# A nanobody on the helical surface of an LprI-domain protein

The nanobody covers a helical surface on a lysozyme inhibitor LprI N-terminal domain-containing protein from Enterobacterales. Valine, leucine and alanine side chains lie there among charged and polar ones. All structures and binding effects described here come from computation, and none is a laboratory measurement.

Target sequence: MKTKIISFTLLMLLSFSGGAALNQNESKQLSDINSRSNNKVTDALKELDKAEVAQVDNNPEMKKQISDLRASWDVMINKKCQLETFESNGTDAKTADFNQCLAKEYLKETEYFNGMLP

Starting nanobody: EVQLLESGGGEVQPGGSLRLSCAASGFIFDGDTMSWYRQAPGKQREWVSTINRDGSTEYAESVKGRFTISRDNAKNTLYLQMSSLRAEDTAVYYCAKPLGAGGDPASGEYHYWGQGTLVTVKP

Here is the predicted structure of the unmutated complex.
């Protein structure tokens, strides 16, 4: 409950305490939270793409191995984050919880590729 | 950064053919799933076709047998060969790359998008 409902609990409290105007504010708050979390994932993926390209540029003979690793790691990240956010399924908190997991995991992958550079 | 640039759109008669191209850069092209989407005026963007990392292809029912997705990894270019074109194929066609392997190609979430190329099938 605690981990899957932090954002949802805040929205639920606003929803229960308000009328139509508070319902609009609660909907806007959820939309803003989800938008910011989407941006964190998008930004993390852009940095990961840059790191992978840099590794291929520095090590062109390993292009296939690097791209295979990237593809496999991204699949693992998705499965890991589905598992870690299972309790949020069916709640307003799912999007942000899942995206937070993705962004954290993509950062680790970026750090790996950046650590490979001379 | 990822860049996708579509070309090859134009006006064509019903039953005609066109080949769309998408020039891609800023990612490892031959390691990724790529898709085509289209958006007719006043309608939602809809999925058309996908080519997966392993080369397997998938098509929307409305285009099966008429459209062929392919790519040339040496040129970093995605293609859509369209034949037997119909008026309902009139749309802006978009090239798309999913962000991360975990994105759902059919959902449109977490994609890089091109600017689109217009295909008009005239009566």
């Amino acid at each position: 409950m605690k981990t899957k409902i932090i954002s949802f609990t805040l929205l639920m409290l606003l929803s229960f305490s308000g009328g139509a105007a508070l319902n609009q504010n609660e909907s806007k708050q959820l939309s803003d939270i989800n938008s910011r979390s989407n941006n964190k994932v998008t930004d993390a993926l852009k940095e990961l793409d840059k790191a992978e390209v840099a590794q291929v540029d520095n090590n062109p003979e390993m292009k296939k191995q690097i791209s295979d690793l990237r593809a496999s790691w991204d699949v693992m990240i998705n499965k890991k984050c589905q598992l870690e956010t299972f309790e949020s399924n069916g709640t307003d908190a799912k999007t942000a919880d899942f995206n937070q997991c993705l962004a954290k995991e993509y950062l680790k992958e970026t750090e790996y590729f950046n650590g490979m550079l001379p | 950064e990822v860049q996708l640039l579509e070309s090859g759109g134009g006006e064509v008669q019903p039953g005609g053919s066109l080949r769309l191209s998408c020039a891609a850069s800023g990612f490892i092209f031959d390691g990724d799933t790529m898709s085509w989407y289209r958006q007719a005026p006043g309608k939602q963007r809809e999925w058309v076709s996908t080519i997966n990392r392993d080369g397997s292809t998938e098509y929307a029912e409305s285009v099966k047998g008429r459209f062929t997705i392919s790519r040339d990894n040496a040129k970093n270019t995605l293609y859509l060969q369209m034949s037997s074109l119909r008026a309902e194929d009139t749309a802006v066609y978009y090239c798309a790359k999913p962000l991360g392997a975990g994105g759902d190609p059919a959902s449109g979430e977490y994609h890089y998008w091109g600017q689109g190329t217009l295909v008009t099938v005239k009566p």

Residues are numbered sequentially along each chain, without an antibody numbering scheme. The surface runs along target Asn38 to Val56 and Lys63 to Asn78, and includes Asn99. Each mutant is compared with the parent sequence, meaning the best design up to that point.

## 1. D30Y

D30Y is expected to hurt binding. In the parent sequence, Asp30 of the binder's CDR1 loop forms a salt bridge with target Lys63. Tyrosine removes that negative charge, which may explain why the mutant cannot be placed reliably on the target.

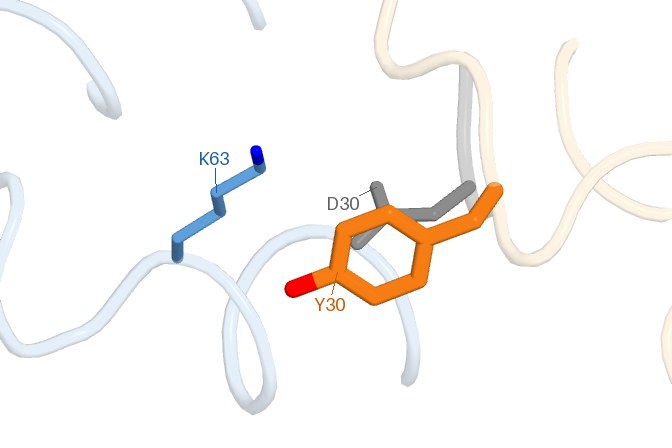
D30Y laid onto the parent pose near target Lys63, with the old side chain gray, the new one orange and target residues blue. In every panel, a dashed line is a polar contact in that particular model; a bond that most other predictions lack is treated as absent in the text.

## 2. G102F

Predicted binding is about the same with G102F, which is not kept. Gly102 in CDR3 only grazes target Asp74 and Asn78. Phenylalanine rests against target Val75 as the binder shifts, but this nonpolar contact brings no net gain.

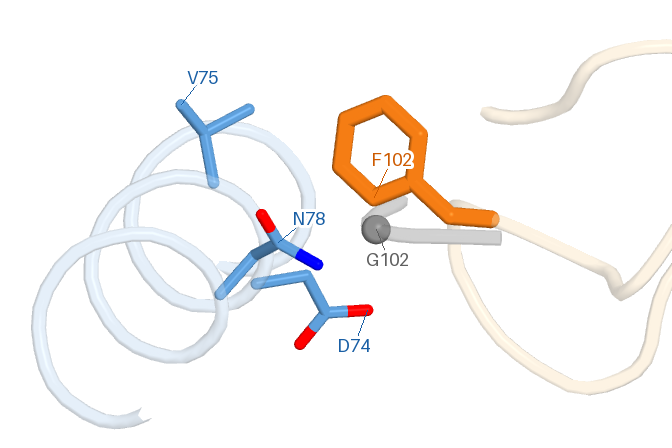
G102F with target Asp74, Val75 and Asn78.

## 3. G26Y and I28L

Together, G26Y and I28L are expected to hurt. In the parent's CDR1, Gly26 skims target Asp49 and Val53, while Ile28 nestles among target Glu52, Val53, Val56, Lys63 and Ser67. The mutant has no dependable bound position, and either substitution could be responsible.

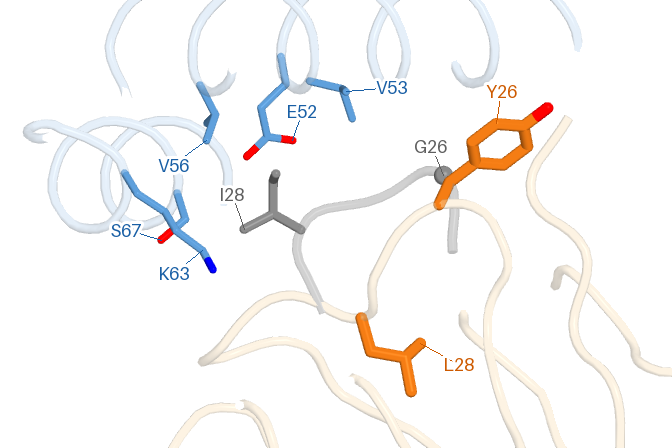
I28L and G26Y laid onto the parent pose, with target Glu52, Val53, Val56, Lys63 and Ser67.

## 4. G100W and A101M

The CDR3 pair G100W and A101M is predicted to be neutral and is set aside. Gly100 lightly touches target Leu45, Arg70 and Asp74, whereas tryptophan reaches target Val41 and Leu102 in a shifted pose. Losses may offset this hydrophobic packing: methionine gives up alanine's contact with target Asp74, binder Ile28 leaves target Lys63, and binder Tyr112 loses its hydrogen bond to target Asp49.

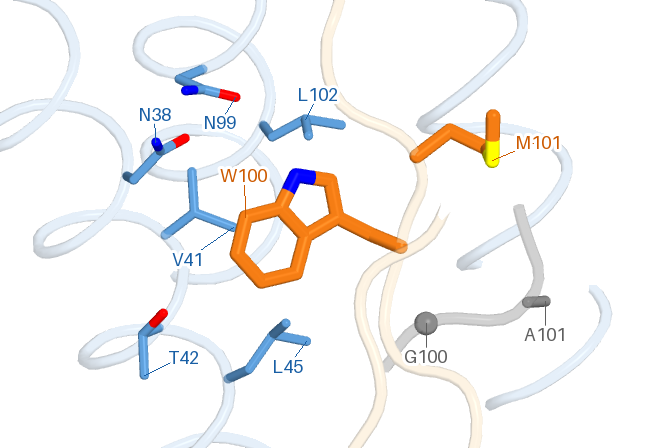
G100W and A101M with the parent laid onto the new pose, near target residues including Val41, Leu45 and Leu102.

## 5. G100R and A101Y

Little change is expected from G100R with A101Y, so the parent sequence stands. Arginine merely brushes target Leu45 and Tyr106, and the new tyrosine finds no lasting partner to replace alanine's contact with target Asp74.

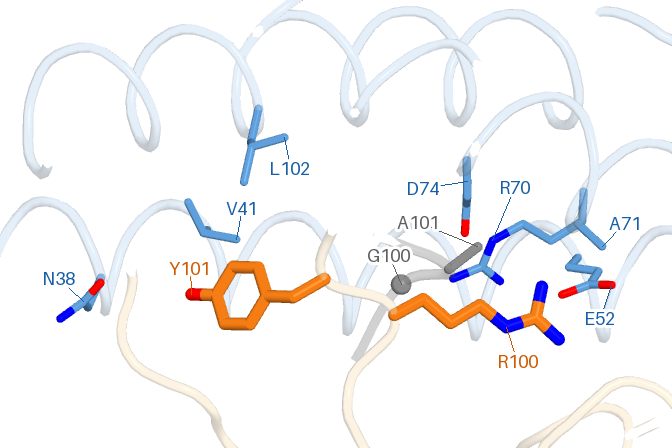
G100R and A101Y near target residues including Arg70, Ala71 and Asp74.

## 6. G26L and I28F

Combining G26L with I28F is expected to hurt. Both CDR1 residues, which lie by target Val53 in the parent, become larger, and no convincing complex emerges. Crowding is a plausible cause, though the two effects cannot be separated.

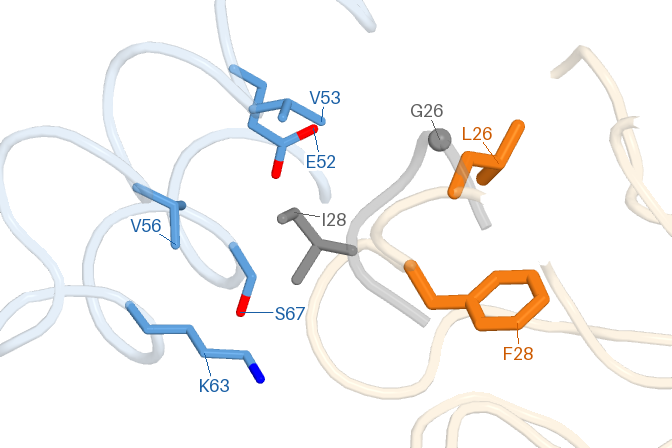
I28F and G26L laid onto the parent pose, with target Glu52, Val53, Val56, Lys63 and Ser67.

## 7. I28W and E109D

I28W with E109D leaves predicted binding about level, and neither is retained. The binder sits differently, with tryptophan against target Asp49, Lys50 and Val53, keeping only Val53 from isoleucine's patch. Binder position 109 has no stable target contact in either form.

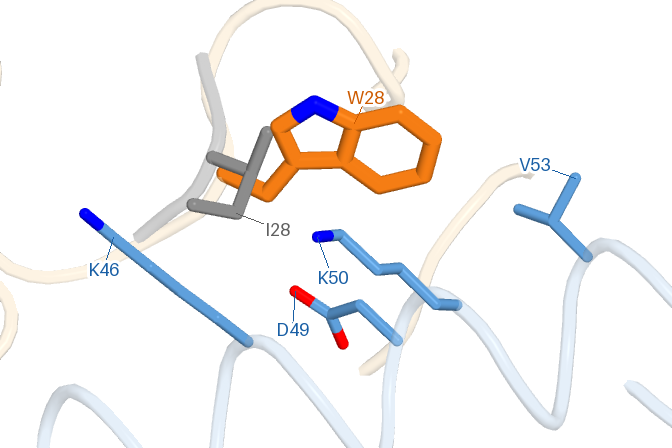
I28W with the parent laid onto the new pose, beside target Lys46, Asp49, Lys50 and Val53.

## 8. G26I

On its own, G26I is expected to hurt. Glycine's faint contact with target Asp49 and Val53 gives way to an uncertain placement of the whole binder. A branched side chain may not fit here, or CDR1 may need glycine's backbone freedom.

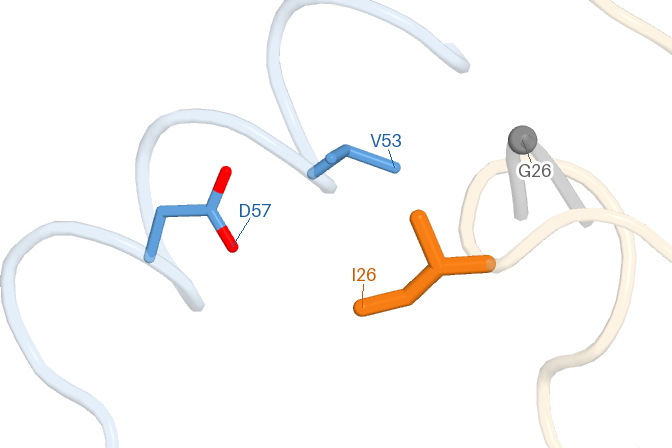
G26I laid onto the parent pose, with target Val53 and Asp57.

## 9. G26F

The substitution G26F is expected to hurt as well. With a ring replacing the glycine near target Asp49 and Val53, the bound position is again unresolved. Every mutant that replaces binder Gly26 shares this result, suggesting that the loop depends on glycine despite its sparse contacts.

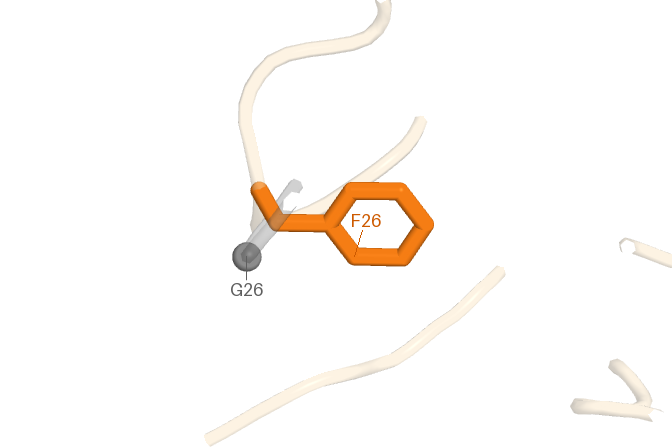
G26F laid onto the parent pose, with no target residue close enough to draw.

## 10. R53K and Y110H

Pairing R53K with Y110H is expected to hurt. Arg53 in CDR2 forms a salt bridge with target Asp68 and lies against Ala71. Tyr110 in CDR3 hydrogen-bonds to target Asn38 and Asn99 and rests on Asn38 and Val41. The shorter replacements may fail to reach these partners, but the mutant offers no trustworthy pose, and neither substitution can be singled out.

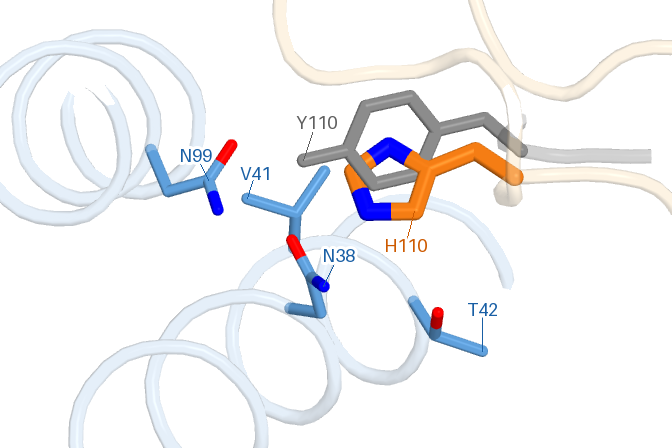
Y110H with target Asn38, Val41, Thr42 and Asn99.

## 11. G103V and Y112E

G103V and Y112E together are expected to help, and both CDR3 substitutions enter the parent sequence. Tyr112 lies against target Lys46 and hydrogen-bonds to Asp49, whereas glutamate pairs its negative charge with Lys46. Binder position 103 has no steady target partner before or after.

The binder also shifts. Its Lys97 gains a salt bridge with target Asp49, its Arg53 a hydrogen bond to the backbone of target Ser67, and its Leu99 backbone a hydrogen bond to target Arg70. The benefit may come from this wider rearrangement and cannot be assigned to one substitution.

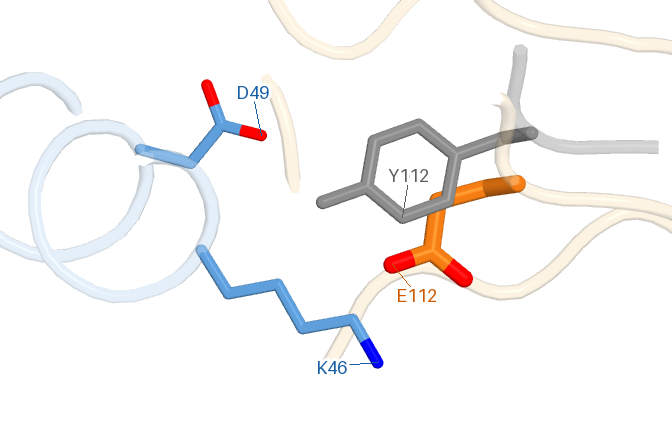
Y112E with target Lys46 and Asp49.

## 12. S56G

No appreciable effect is predicted for S56G, and serine stays. Neither residue at this CDR2 position holds a contact with the target. Binder Arg53 picks up a hydrogen bond to target Ser67, without evident benefit.

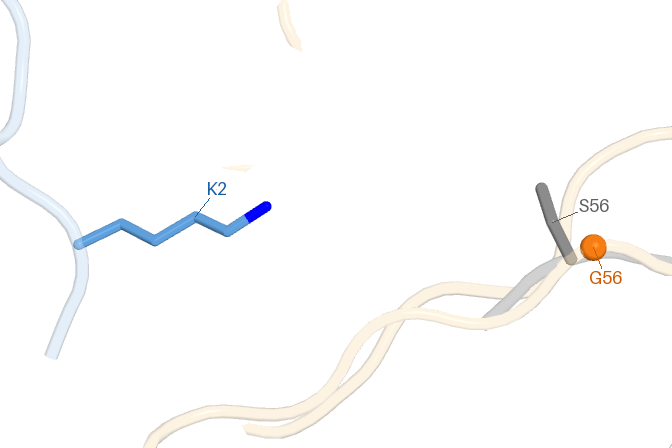
S56G with target Lys2.

## 13. Y110M

Y110M is expected to help and is carried forward. Methionine keeps tyrosine's packing against target Asn38 and Val41 but gives up the hydrogen bonds to Asn38 and Asn99. The salt bridge from binder Glu112 to target Lys46 also disappears. A flexible nonpolar side chain may fit this patch better, and exposed polar bonds often contribute little because water competes for them.

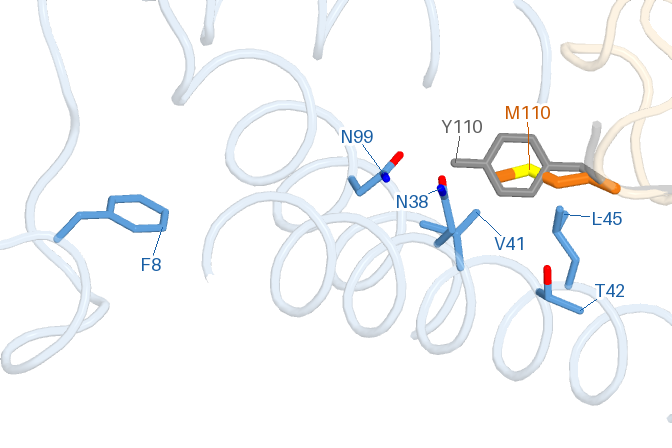
Y110M near target residues including Asn38, Val41, Thr42, Leu45 and Asn99.

## 14. D32S

In CDR1, D32S is expected to help, and the mutant becomes the parent sequence. Neither aspartate nor serine engages the target consistently, so the contacts do not explain the gain.

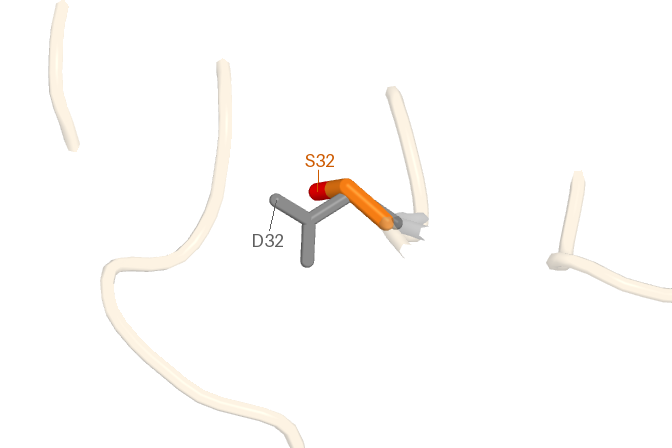
D32S, with no target residue close enough to draw.

## 15. A101V

The small enlargement A101V is expected to hurt. In the current parent sequence, Ala101 sits against target Ala71 and its backbone hydrogen-bonds to target Asp74. Valine instead presses on Asp74 and Val75, and that bond is lost. Larger residues at this position appear in neutral mutants 4 and 5, perhaps tolerated because their parent has no such bond to lose.

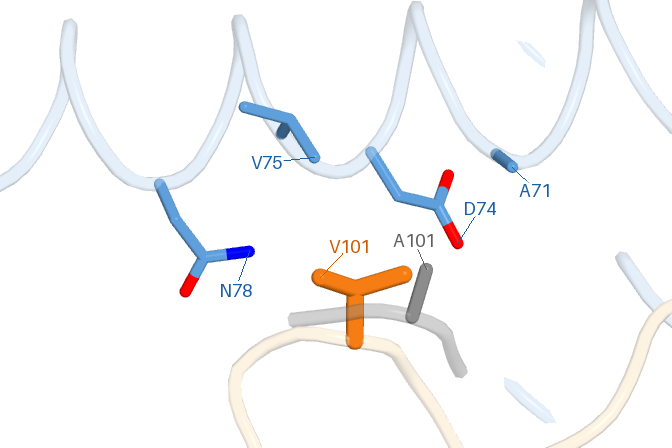
A101V with target Ala71, Asp74, Val75 and Asn78.

## 16. L99S and E112F

L99S with E112F is expected to hurt severely. Binder Leu99 covers target Thr42 and Leu45 and makes a backbone hydrogen bond to Arg70, while serine scarcely reaches Leu45. Phenylalanine lies across target Thr42, Leu45 and Lys46, where glutamate only grazes Lys46.

As the pose shifts, binder Val2 and Phe27 meet target Asp49, but binder Ile28 leaves target Lys63 and binder Ala101 loses target Ala71 and Asp74. Binder Lys97 also approaches target Arg70, another positive charge. Lost anchoring and repulsion probably outweigh the new packing, though each substitution's share is unknown.

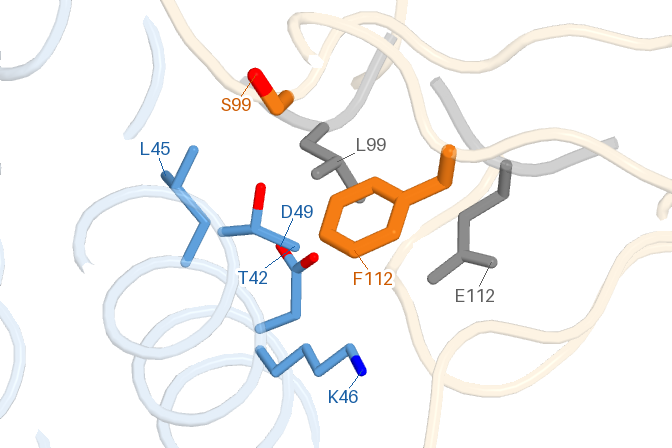
L99S and E112F with target Thr42, Leu45, Lys46 and Asp49.

## 17. G100W

Made alone, G100W is expected to hurt greatly. Tryptophan replaces glycine's light contacts with packing against target Leu45, Asn78, Leu102 and Tyr106. However, the backbone hydrogen bonds from binder Leu99 to target Arg70 and from binder Ala101 to target Asp74 both vanish, suggesting that the ring displaces the loop. The parent of mutants 4 and 5 lacks these bonds, which may be why bulk is tolerated there.

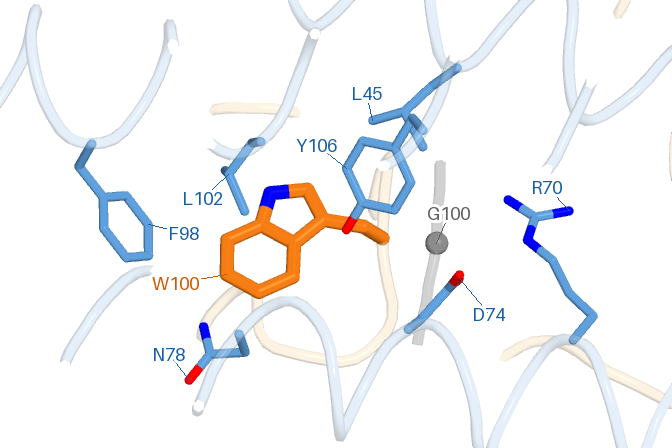
G100W with target Leu45, Arg70, Asp74, Asn78, Phe98, Leu102 and Tyr106.

## What the target asks of a binder

The best design is mutant 14, which carries D32S, G103V, Y110M and Y112E. It ranks far above the starting nanobody in predicted binding, and its interface is modelled with moderate confidence.

Its sequence: EVQLLESGGGEVQPGGSLRLSCAASGFIFDGSTMSWYRQAPGKQREWVSTINRDGSTEYAESVKGRFTISRDNAKNTLYLQMSSLRAEDTAVYYCAKPLGAGVDPASGEMHEWGQGTLVTVKP

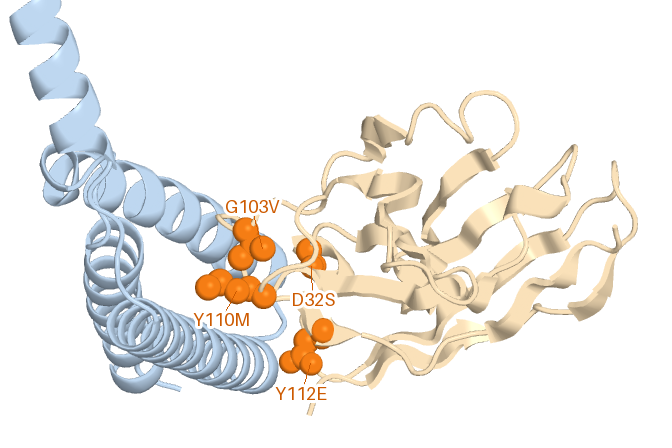
The whole final complex, with the target pale blue, the binder pale orange and side chains that differ from the start as orange spheres.

The predictions favor nonpolar, nonaromatic side chains against the helices: binder Ile28 on the patch around target Val53 and Val56, Leu99 on target Thr42 and Leu45, and Met110 on target Asn38 and Val41. Complementary charges accompany this packing, with binder Asp30, Arg53 and Lys97 paired to target Lys63, Asp68 and Asp49, respectively. Binder Ser32 and the combination of Val103 and Glu112 are also favored, although they make little direct contact in the final complex.

Small residues are preferred at binder positions 100 and 101, apparently because they let the CDR3 backbone hydrogen-bond to target Arg70 and Asp74. The predictions argue against replacing binder Gly26, exchanging the charge of Asp30 for a ring, or adding CDR3 bulk that gains packing at the cost of those backbone bonds.